The target was LYR motif-containing protein 2 from Panpulmonata, or possibly one domain of it. The site was an almost entirely helical surface, mixing aromatic and aliphatic side chains with charged ones.

Target sequence: MSYKTLKQFILRSEVLKLYRSFLRLSYKVEDKARRKELQYWIRSDFDSNKNHTEEEVIKMAISRGKLSLRELEQTIMIAK

Starting nanobody (VHH), numbered sequentially along the chain: QVQLQESGGGLEQAGDSLRLSCAASGLTISTNVMGWFRQAPGKEREFVAYIFPRGSLTYYTNSVKGRFTISRDNAKNTVYLQMNSLKPEDTAVYYCARVLIMSTDSGGLGADYWGQGTQVTVSS

The predicted pose of the binder on its target:
């Protein structure tokens, strides 16, 4: 296993953790139709980013995704 | 080439209503989260409203809840912001943008394809 391949494996694990965090957050949206719209958006955004191969691009996307998780949580809590 | 073009800004009196439009080309709004943002003089750009695909999920910043409504017309590929009961503190340049989770684009709000903006001025 090359060093670059190992780093890509670690970064993928971080992306999956982030994805699961967004899905968990989506269940705070009680209306089923609205929750499905949010989940569709989450899935679409992550799918658009899953094919990045440059480590620095992947790292920046993860960092932005963590900020987006916090921002979305605040937005959902305000809407309640 | 993705382009978002805001229009409909102007000078209004407090209590008036105004509707902004954001026409999109090169981007299909029906499959994206779209947002309105605003930037008052000397302040950071702030989120105003989001609309999710299919339009059943919307979010608003607290200062505009109950006064502003975000909507879209997928056939015209256009997003709207209906602004009622305008206040002087609503004075700003209003921007339309696509909202992303993992975007690395500038702006600090996870958004890209910013339009040029439209000025809204509300006099007391």
């Amino acid at each position: 296993m090359s060093y670059k391949t190992l780093k890509q494996f670690i970064l993928r694990s971080e992306v999956l953790k982030l994805y699961r965090s967004f899905l968990r957050l989506s269940y705070k949206v009680e209306d089923k139709a609205r929750r499905k719209e949010l989940q569709y958006w989450i899935r679409s955004d992550f799918d658009s980013n899953k094919n990045h191969t440059e480590e620095e691009v992947i790292k920046m996307a993860i960092s932005r995704g963590k900020l987006s998780l916090r921002e979305l949580e605040q937005t959902i809590m305000i809407a309640k | 080439q993705v382009q978002l073009q805001e229009s409909g800004g102007g000078l209004e009196q407090a209590g008036d209503s105004l509707r902004l439009s954001c026409a999109a080309s090169g981007l299909t709004i029906s499959t994206n989260v779209m947002g309105w943002f605003r930037q008052a003089p000397g302040k950071e750009r702030e989120f105003v409203a989001y609309i999710f695909p299919r339009g059943s999920l919307t979010y608003y910043t607290n200062s505009v809840k109950g006064r502003f409504t975000i909507s879209r017309d997928n056939a015209k590929n256009t997003v709207y912001l209906q602004m009622n009961s305008l206040k002087p503190e609503d004075t700003a340049v209003y921007y339309c943008a696509r909202v992303l989770i993992m975007s690395t684009d500038s702006g600090g709000l996870g958004a890209d394809y910013w339009g040029q903006g439209t000025q809204v001025t509300v006099s007391s």

All structures and binding effects here are model predictions, and experiments might show something different. Each mutant was built on the best design so far and compared with it, and only favorable mutants were carried forward.

The first mutant, V33Y+L100F, put aromatic rings into the binder's CDR1 and CDR3. Neither old residue had assignable contacts, because the model could not place the starting nanobody reliably. The pair was computed to be unfavorable. The mutant's position was also uncertain, leaving no contacts to explain the result.

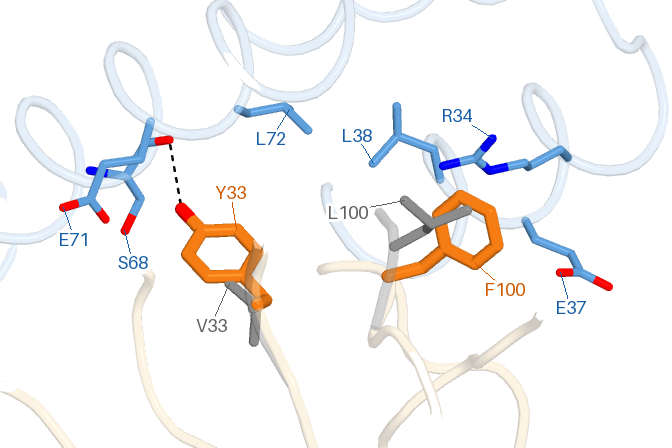
V33Y+L100F near target E37, L38 and S68, with the old binder laid onto the new pose (old side chains gray, new ones orange, target residues blue). Here and below, any dashes link polar atoms that lie close in one sampled model; the discussion ignores those that don't recur across predictions.

T58I+M102F changed CDR2 and CDR3 of the same unplaced starting design. It was computed to be strongly favorable and became the best design so far. The nanobody now had a defined pose, with F102 lying against target L18, D45, F46, N49, A61 and G65 and making a backbone hydrogen bond to D45. I58 had no consistent contact. A rigid ring settling beside target F46 was the likelier source of the gain, although the two changes were not tested separately.

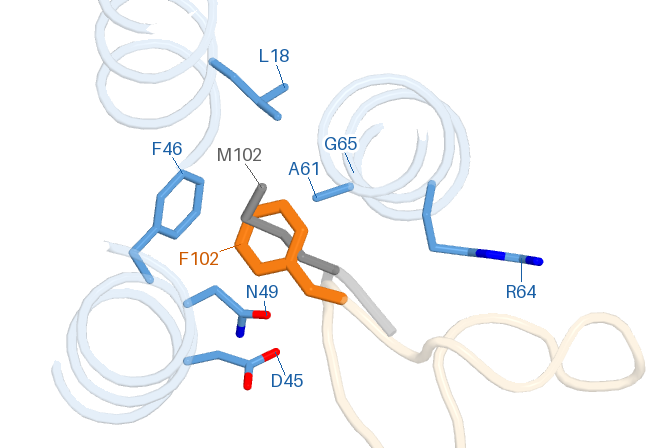
M102F beside target L18, D45, F46, N49 and A61.

S56G+F102T replaced that ring along with a CDR2 serine that hydrogen-bonded to target E37 and, through the backbone, to R34. The computed effect was highly unfavorable, and the defined pose disappeared. Threonine offers much less nonpolar surface than phenylalanine and glycine loosens a loop, so either change could have contributed.

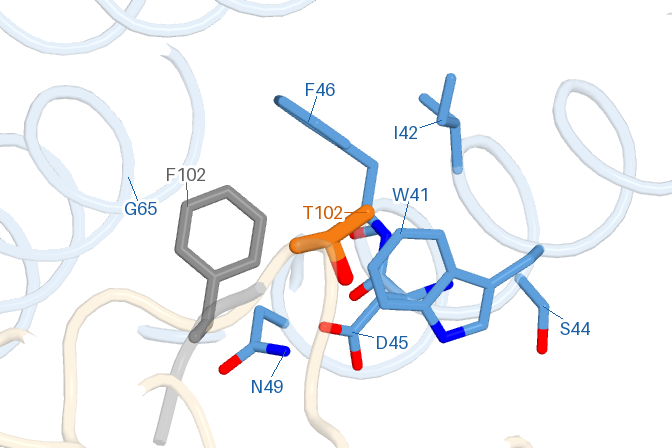
F102T laid onto the earlier design's pose, near target D45, F46 and N49.

I101L exchanged one isomer for another in CDR3. The isoleucine had touched target F22, W41, I42, D45 and F46, with backbone hydrogen bonds to D45 and S68. This change was computed to be unfavorable. Leucine kept all those partners and binder L109 gained target W41, but binder L100 lost D45, while F102 lost both L18 and its hydrogen bond to D45. Moving the side chain's branch point apparently disturbed the neighbors in the loop.

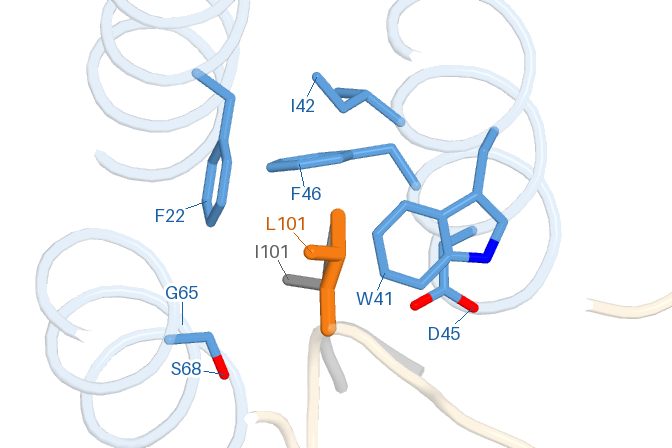
I101L among target F22, W41, I42, D45 and F46.

F52Y+R54Y altered two CDR2 residues: F52 had rested on target E37, L38 and W41, and R54 had lain against E37 with a backbone hydrogen bond to it. Computation found the pair very unfavorable. Y52 kept W41 but otherwise faced target L72 and T75, and Y54 touched R34 and E37 without the hydrogen bond. Binder S56 traded its bond to E37 for one to R34, while binder F47 and Y50 left T75. The loop seemed to have shifted out of its fit around E37.

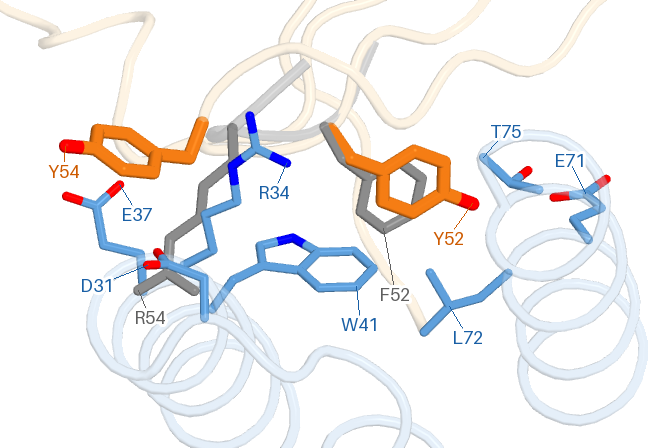
F52Y+R54Y near target R34, E37, W41 and T75, with the old binder laid onto the new pose.

Y59R replaced a CDR2 tyrosine that covered target T75, I76 and A79. It proved unfavorable in the computation. The arginine formed a salt bridge with target E71 and hydrogen bonds to Q74 and the E71 backbone, but gave up I76 and A79. Binder F52 also lost target E37, and binder L57 lost L38. Exposed polar bonds compete with water, and these probably did not repay the lost packing.

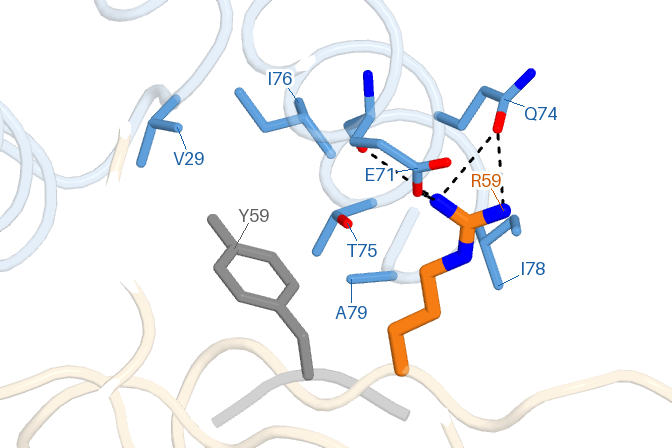
Y59R near target E71, Q74, T75, I76 and A79.

In F52D+L57Y, the binder gave up its ring on target E37, L38 and W41 and a leucine that touched R34 and L38. The result was computed to be severely unfavorable, with no reliable placement. Aspartate would put a negative charge beside E37 and remove nonpolar cover from W41, a plausible cause, though the bulkier Y57 may have added to it.

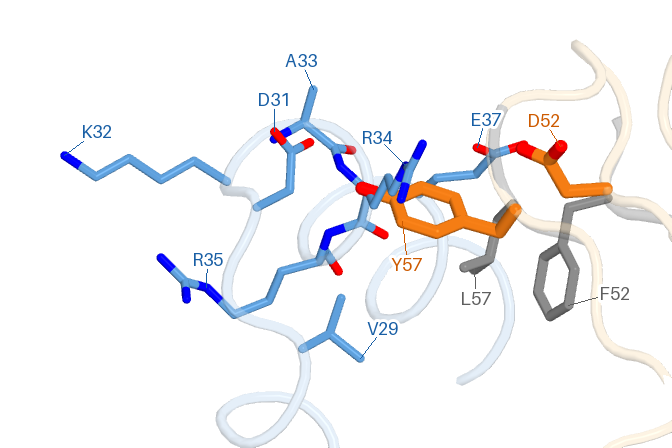
F52D+L57Y laid onto the earlier design's pose, near target A33, R34 and E37.

L100F+I101A enlarged the CDR3 residue touching target D45 and shrank its neighbor in the patch around F22, W41 and F46. Together they were computed to be unfavorable. F100 turned toward target R64 and S68, and A101 lost I42 and the backbone bond to S68. Binder R98 gained a salt bridge with target D45, but F102 exchanged L18 for V15 and binder L57 lost L38. The rearranged loop probably did not make up for alanine filling the patch less fully.

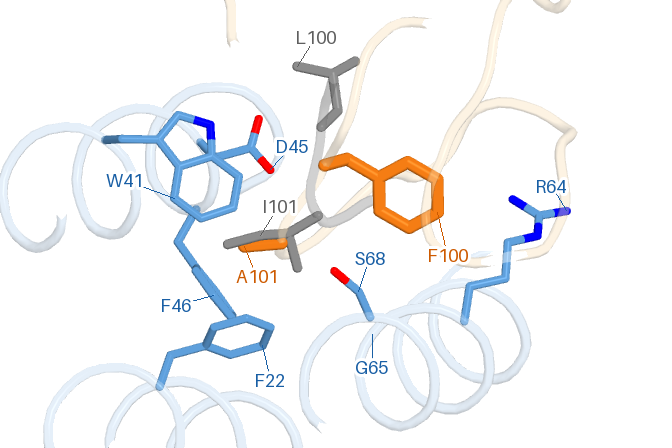
L100F+I101A near target F22, W41, D45, R64 and S68.

V33Q+F52L changed two binder residues that shared target W41, with F52 also reaching E37 and L38. The computed outcome was strongly unfavorable, and the nanobody could no longer be placed with confidence. A polar amide and the loss of a flat ring may both have left the tryptophan poorly covered.

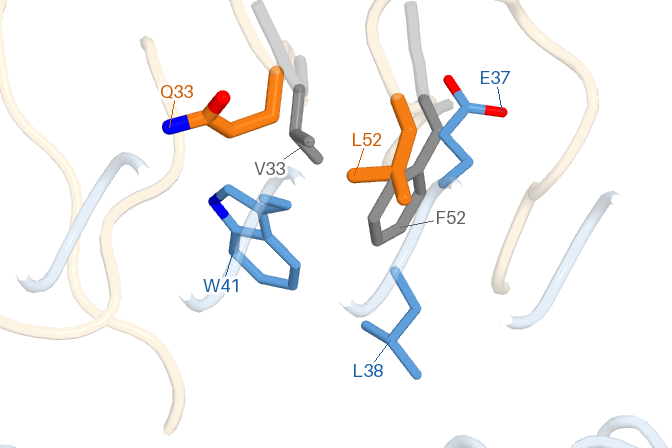
V33Q+F52L near target E37, L38 and W41.

V33L+S56R changed the valine on target W41 and the serine bonded to R34 and E37. This mutant was computed to be favorable and took over as the best design so far. L33 stayed on W41, R56 made backbone hydrogen bonds to both R34 and E37, and binder I101 gained packing against target S68. Leucine may have covered the tryptophan better, and a positive charge may have suited the surroundings of E37, although no salt bridge appeared. Neither change could be credited alone.

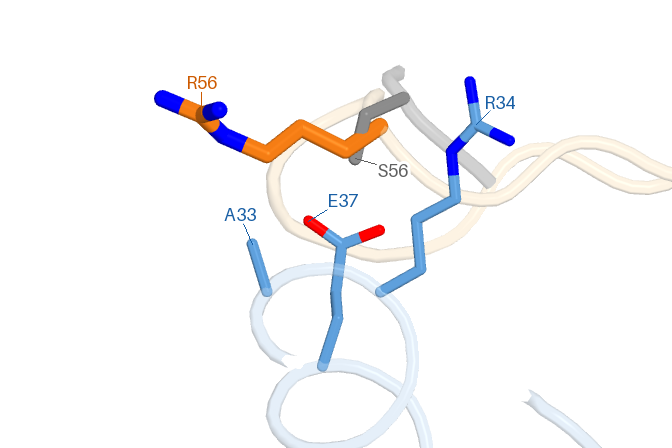
S56R beside target A33, R34 and E37.

R56D+F102M reversed the charge of the residue bonded to target R34 and E37 and replaced the ring lying on D45, F46, N49, A61 and G65. It came out as highly unfavorable in the computation. D56 kept the backbone bond to R34 but lost the one to E37, whose like charge was now close by. M102 no longer packed against D45 or G65. Repulsion and reduced packing probably added together.

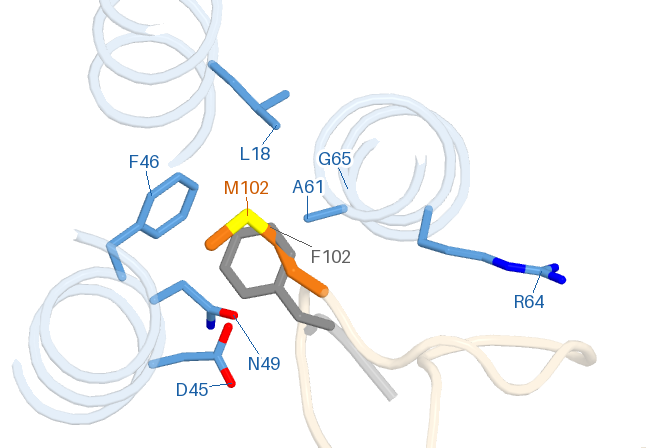
F102M near target D45, F46, N49, A61 and G65.

L57F+F102L swapped residue types between the loops. Binder L57 had touched target R34 and L38, with a backbone bond to E37, and F102 had occupied its patch beside F46. The swap was computed to be very unfavorable and left no dependable pose. Aromatic and aliphatic side chains were apparently not interchangeable at one or both positions.

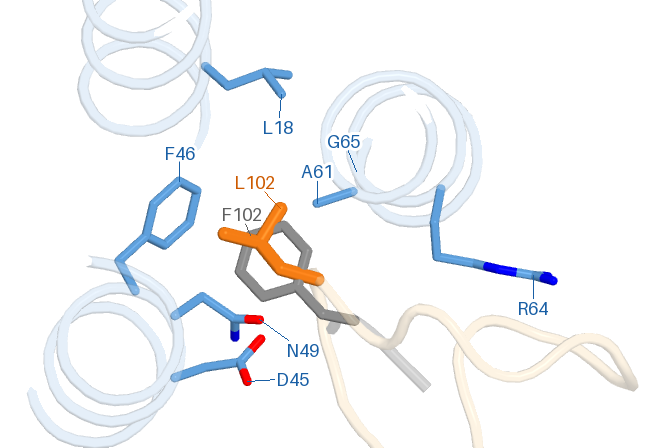
F102L near target L18, F46, N49 and A61.

R54K+F102M kept the positive charge of the residue lying on target E37 and again replaced the ring beside F46. The computed effect was unfavorable. K54 reproduced the arginine's contacts, whereas M102 kept target F46, N49 and A61 but lost D45 and G65. This pointed to the methionine. The penalty was smaller than with R56D+F102M, consistent with an extra cost for an acid near E37.

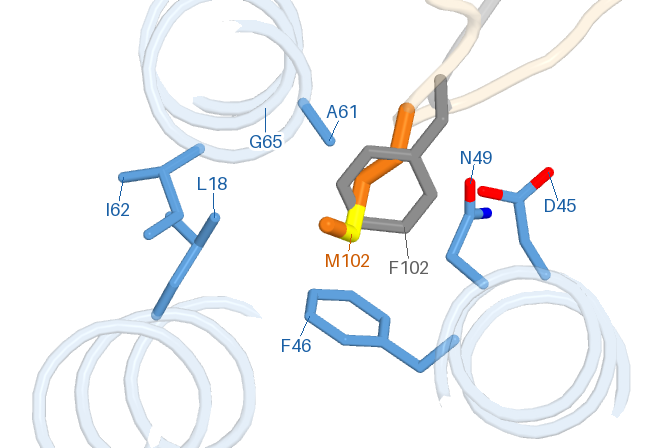
F102M beside target D45, F46, N49 and A61.

L33V+F52L restored the original valine at the contact with target W41 and replaced the ring on E37, L38 and W41. Computation rated this severely unfavorable, and the binder's position became uncertain. Valine had supported a defined pose earlier, so the loss of F52 was the stronger suspect.

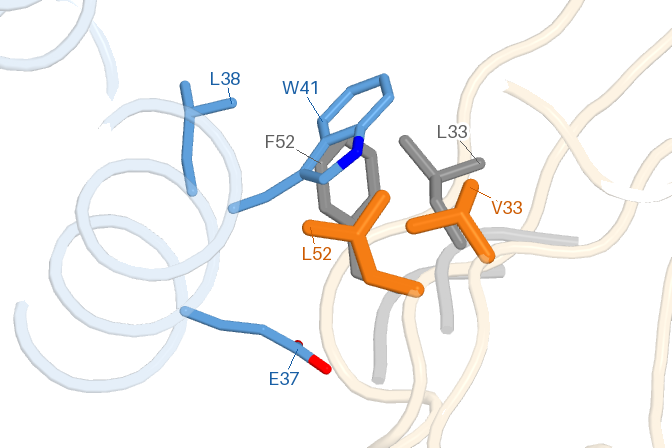
L33V+F52L near target E37, L38 and W41.

L100G removed the CDR3 side chain that rested on target D45. The change was computed to be favorable, giving a new best design so far. G100 only grazed target W41, D45 and S68, but binder R98 now formed a salt bridge with D45. This came despite binder N62 and K65 losing target I78, and I101 losing I42. Leucine was a poor chemical match for a carboxylate, and glycine may have given the loop room to bring in the arginine. The bridge alone was probably not the whole explanation, since it had also formed in L100F+I101A.

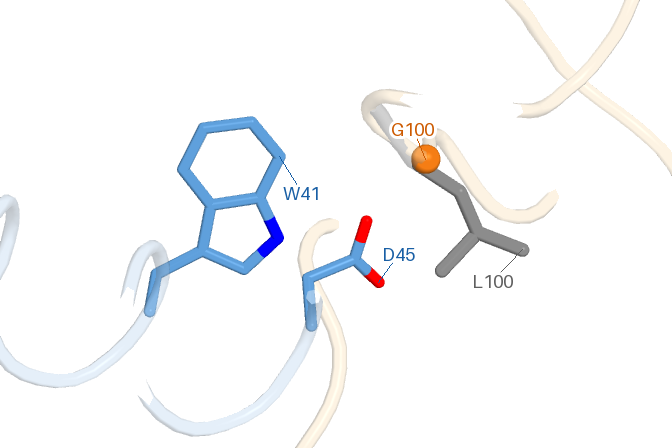
L100G beside target W41 and D45.

G55M+I101F enlarged a CDR2 glycine whose backbone bonded to target E37 and the isoleucine on F22, W41, D45 and F46. A large unfavorable effect was computed. M55 lost the hydrogen bond and hardly reached E37, and binder P53 left target Y40. F101 kept F22 and W41 but packed on S68 and L72 in place of D45 and F46. Both side chains may have been too large for the existing fit.

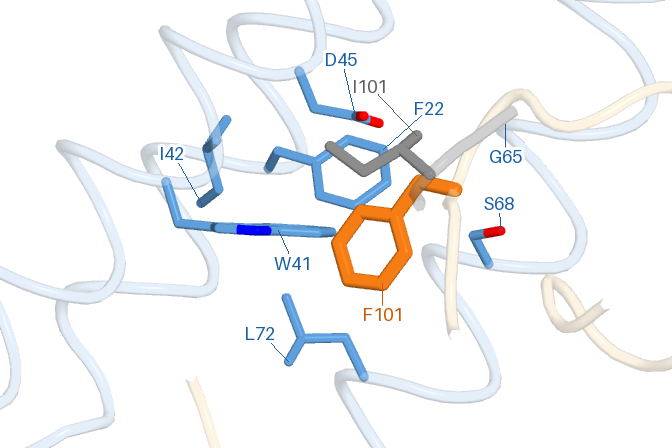
I101F among target F22, W41, D45, S68 and L72.

G55N+F102Y replaced the same glycine at target E37 and added a hydroxyl to the ring on F46, N49, A61 and G65. The pair was computed to be unfavorable. Y102 kept these partners, while N55 had no lasting contact. As with methionine, a side chain at binder position 55 may have disrupted a backbone shape that glycine allowed, though a cost from the hydroxyl could not be excluded.

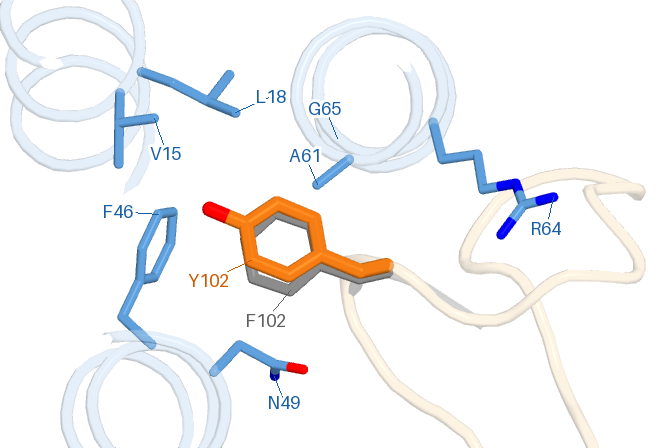
F102Y near target L18, F46, N49, A61 and G65.

Y50T+G100Y removed a CDR2 ring from target T75 and added one where glycine had skimmed W41, D45 and S68. The computed result was strongly unfavorable, and no trustworthy pose remained. Crowding near D45 would fit the benefit of glycine at position 100, but lost packing on T75 could also have been responsible.

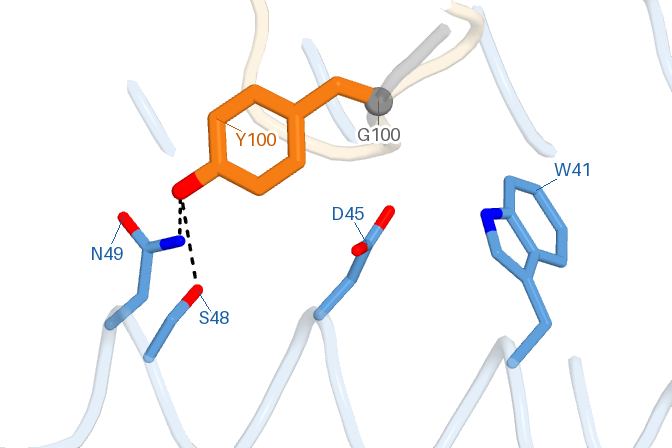
G100Y near target W41, D45, S48 and N49.

F102L+S103H changed the ring beside target F46 and the adjacent serine, which made a backbone hydrogen bond to R64. This was computed to be very unfavorable. L102 gained a backbone bond to target D45 but lost G65, and H103 only brushed N49 and R64. Binder R98 lost its salt bridge, and L109 left target E71. The altered tip of CDR3 apparently unsettled contacts along the loop.

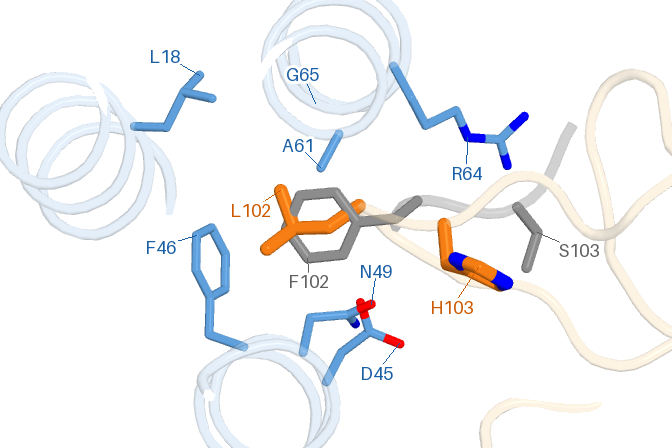
F102L+S103H near target D45, F46, N49, R64 and G65.

The best design overall carried V33L+S56R+T58I+L100G+M102F. It was computed to be far more favorable than the start, and its interface was predicted with confidence.

Final sequence: QVQLQESGGGLEQAGDSLRLSCAASGLTISTNLMGWFRQAPGKEREFVAYIFPRGRLIYYTNSVKGRFTISRDNAKNTVYLQMNSLKPEDTAVYYCARVGIFSTDSGGLGADYWGQGTQVTVSS

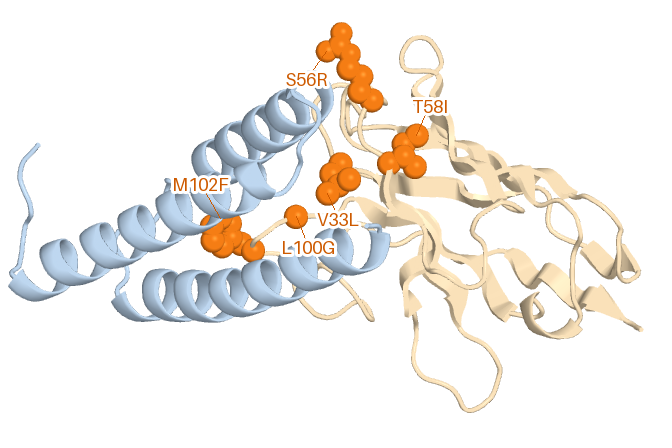
The final complex, with the target pale blue, the binder pale orange and the side chains that differ from the start shown as orange spheres.

Against this target, the predictions favored well-fitted nonpolar side chains around W41 and F46. In CDR3, that meant isoleucine at binder position 101, against target F22, W41 and F46, and phenylalanine at 102, against F46, N49, A61 and G65. Glycine at 100 was preferred to leucine and accompanied a salt bridge from binder R98 to target D45. Binder S103 bonded to target R64, and L109 covered S68, E71 and L72.

In the other loops, the favored arrangement covered target W41 with binder L33, F52 and P53, and held target E37 through backbone hydrogen bonds from binder positions 54 to 57, with glycine at 55 and arginine at 56. Binder Y50 and Y59 covered the region around target T75.

The predictions argued against placing an acid near target E37, trading the packing of binder Y59 for polar bonds, or reshaping I101 even slightly. Every mutant that replaced binder F52, G55 or F102 was also computed to be unfavorable, although each carried a second change, so those preferences were less firmly established.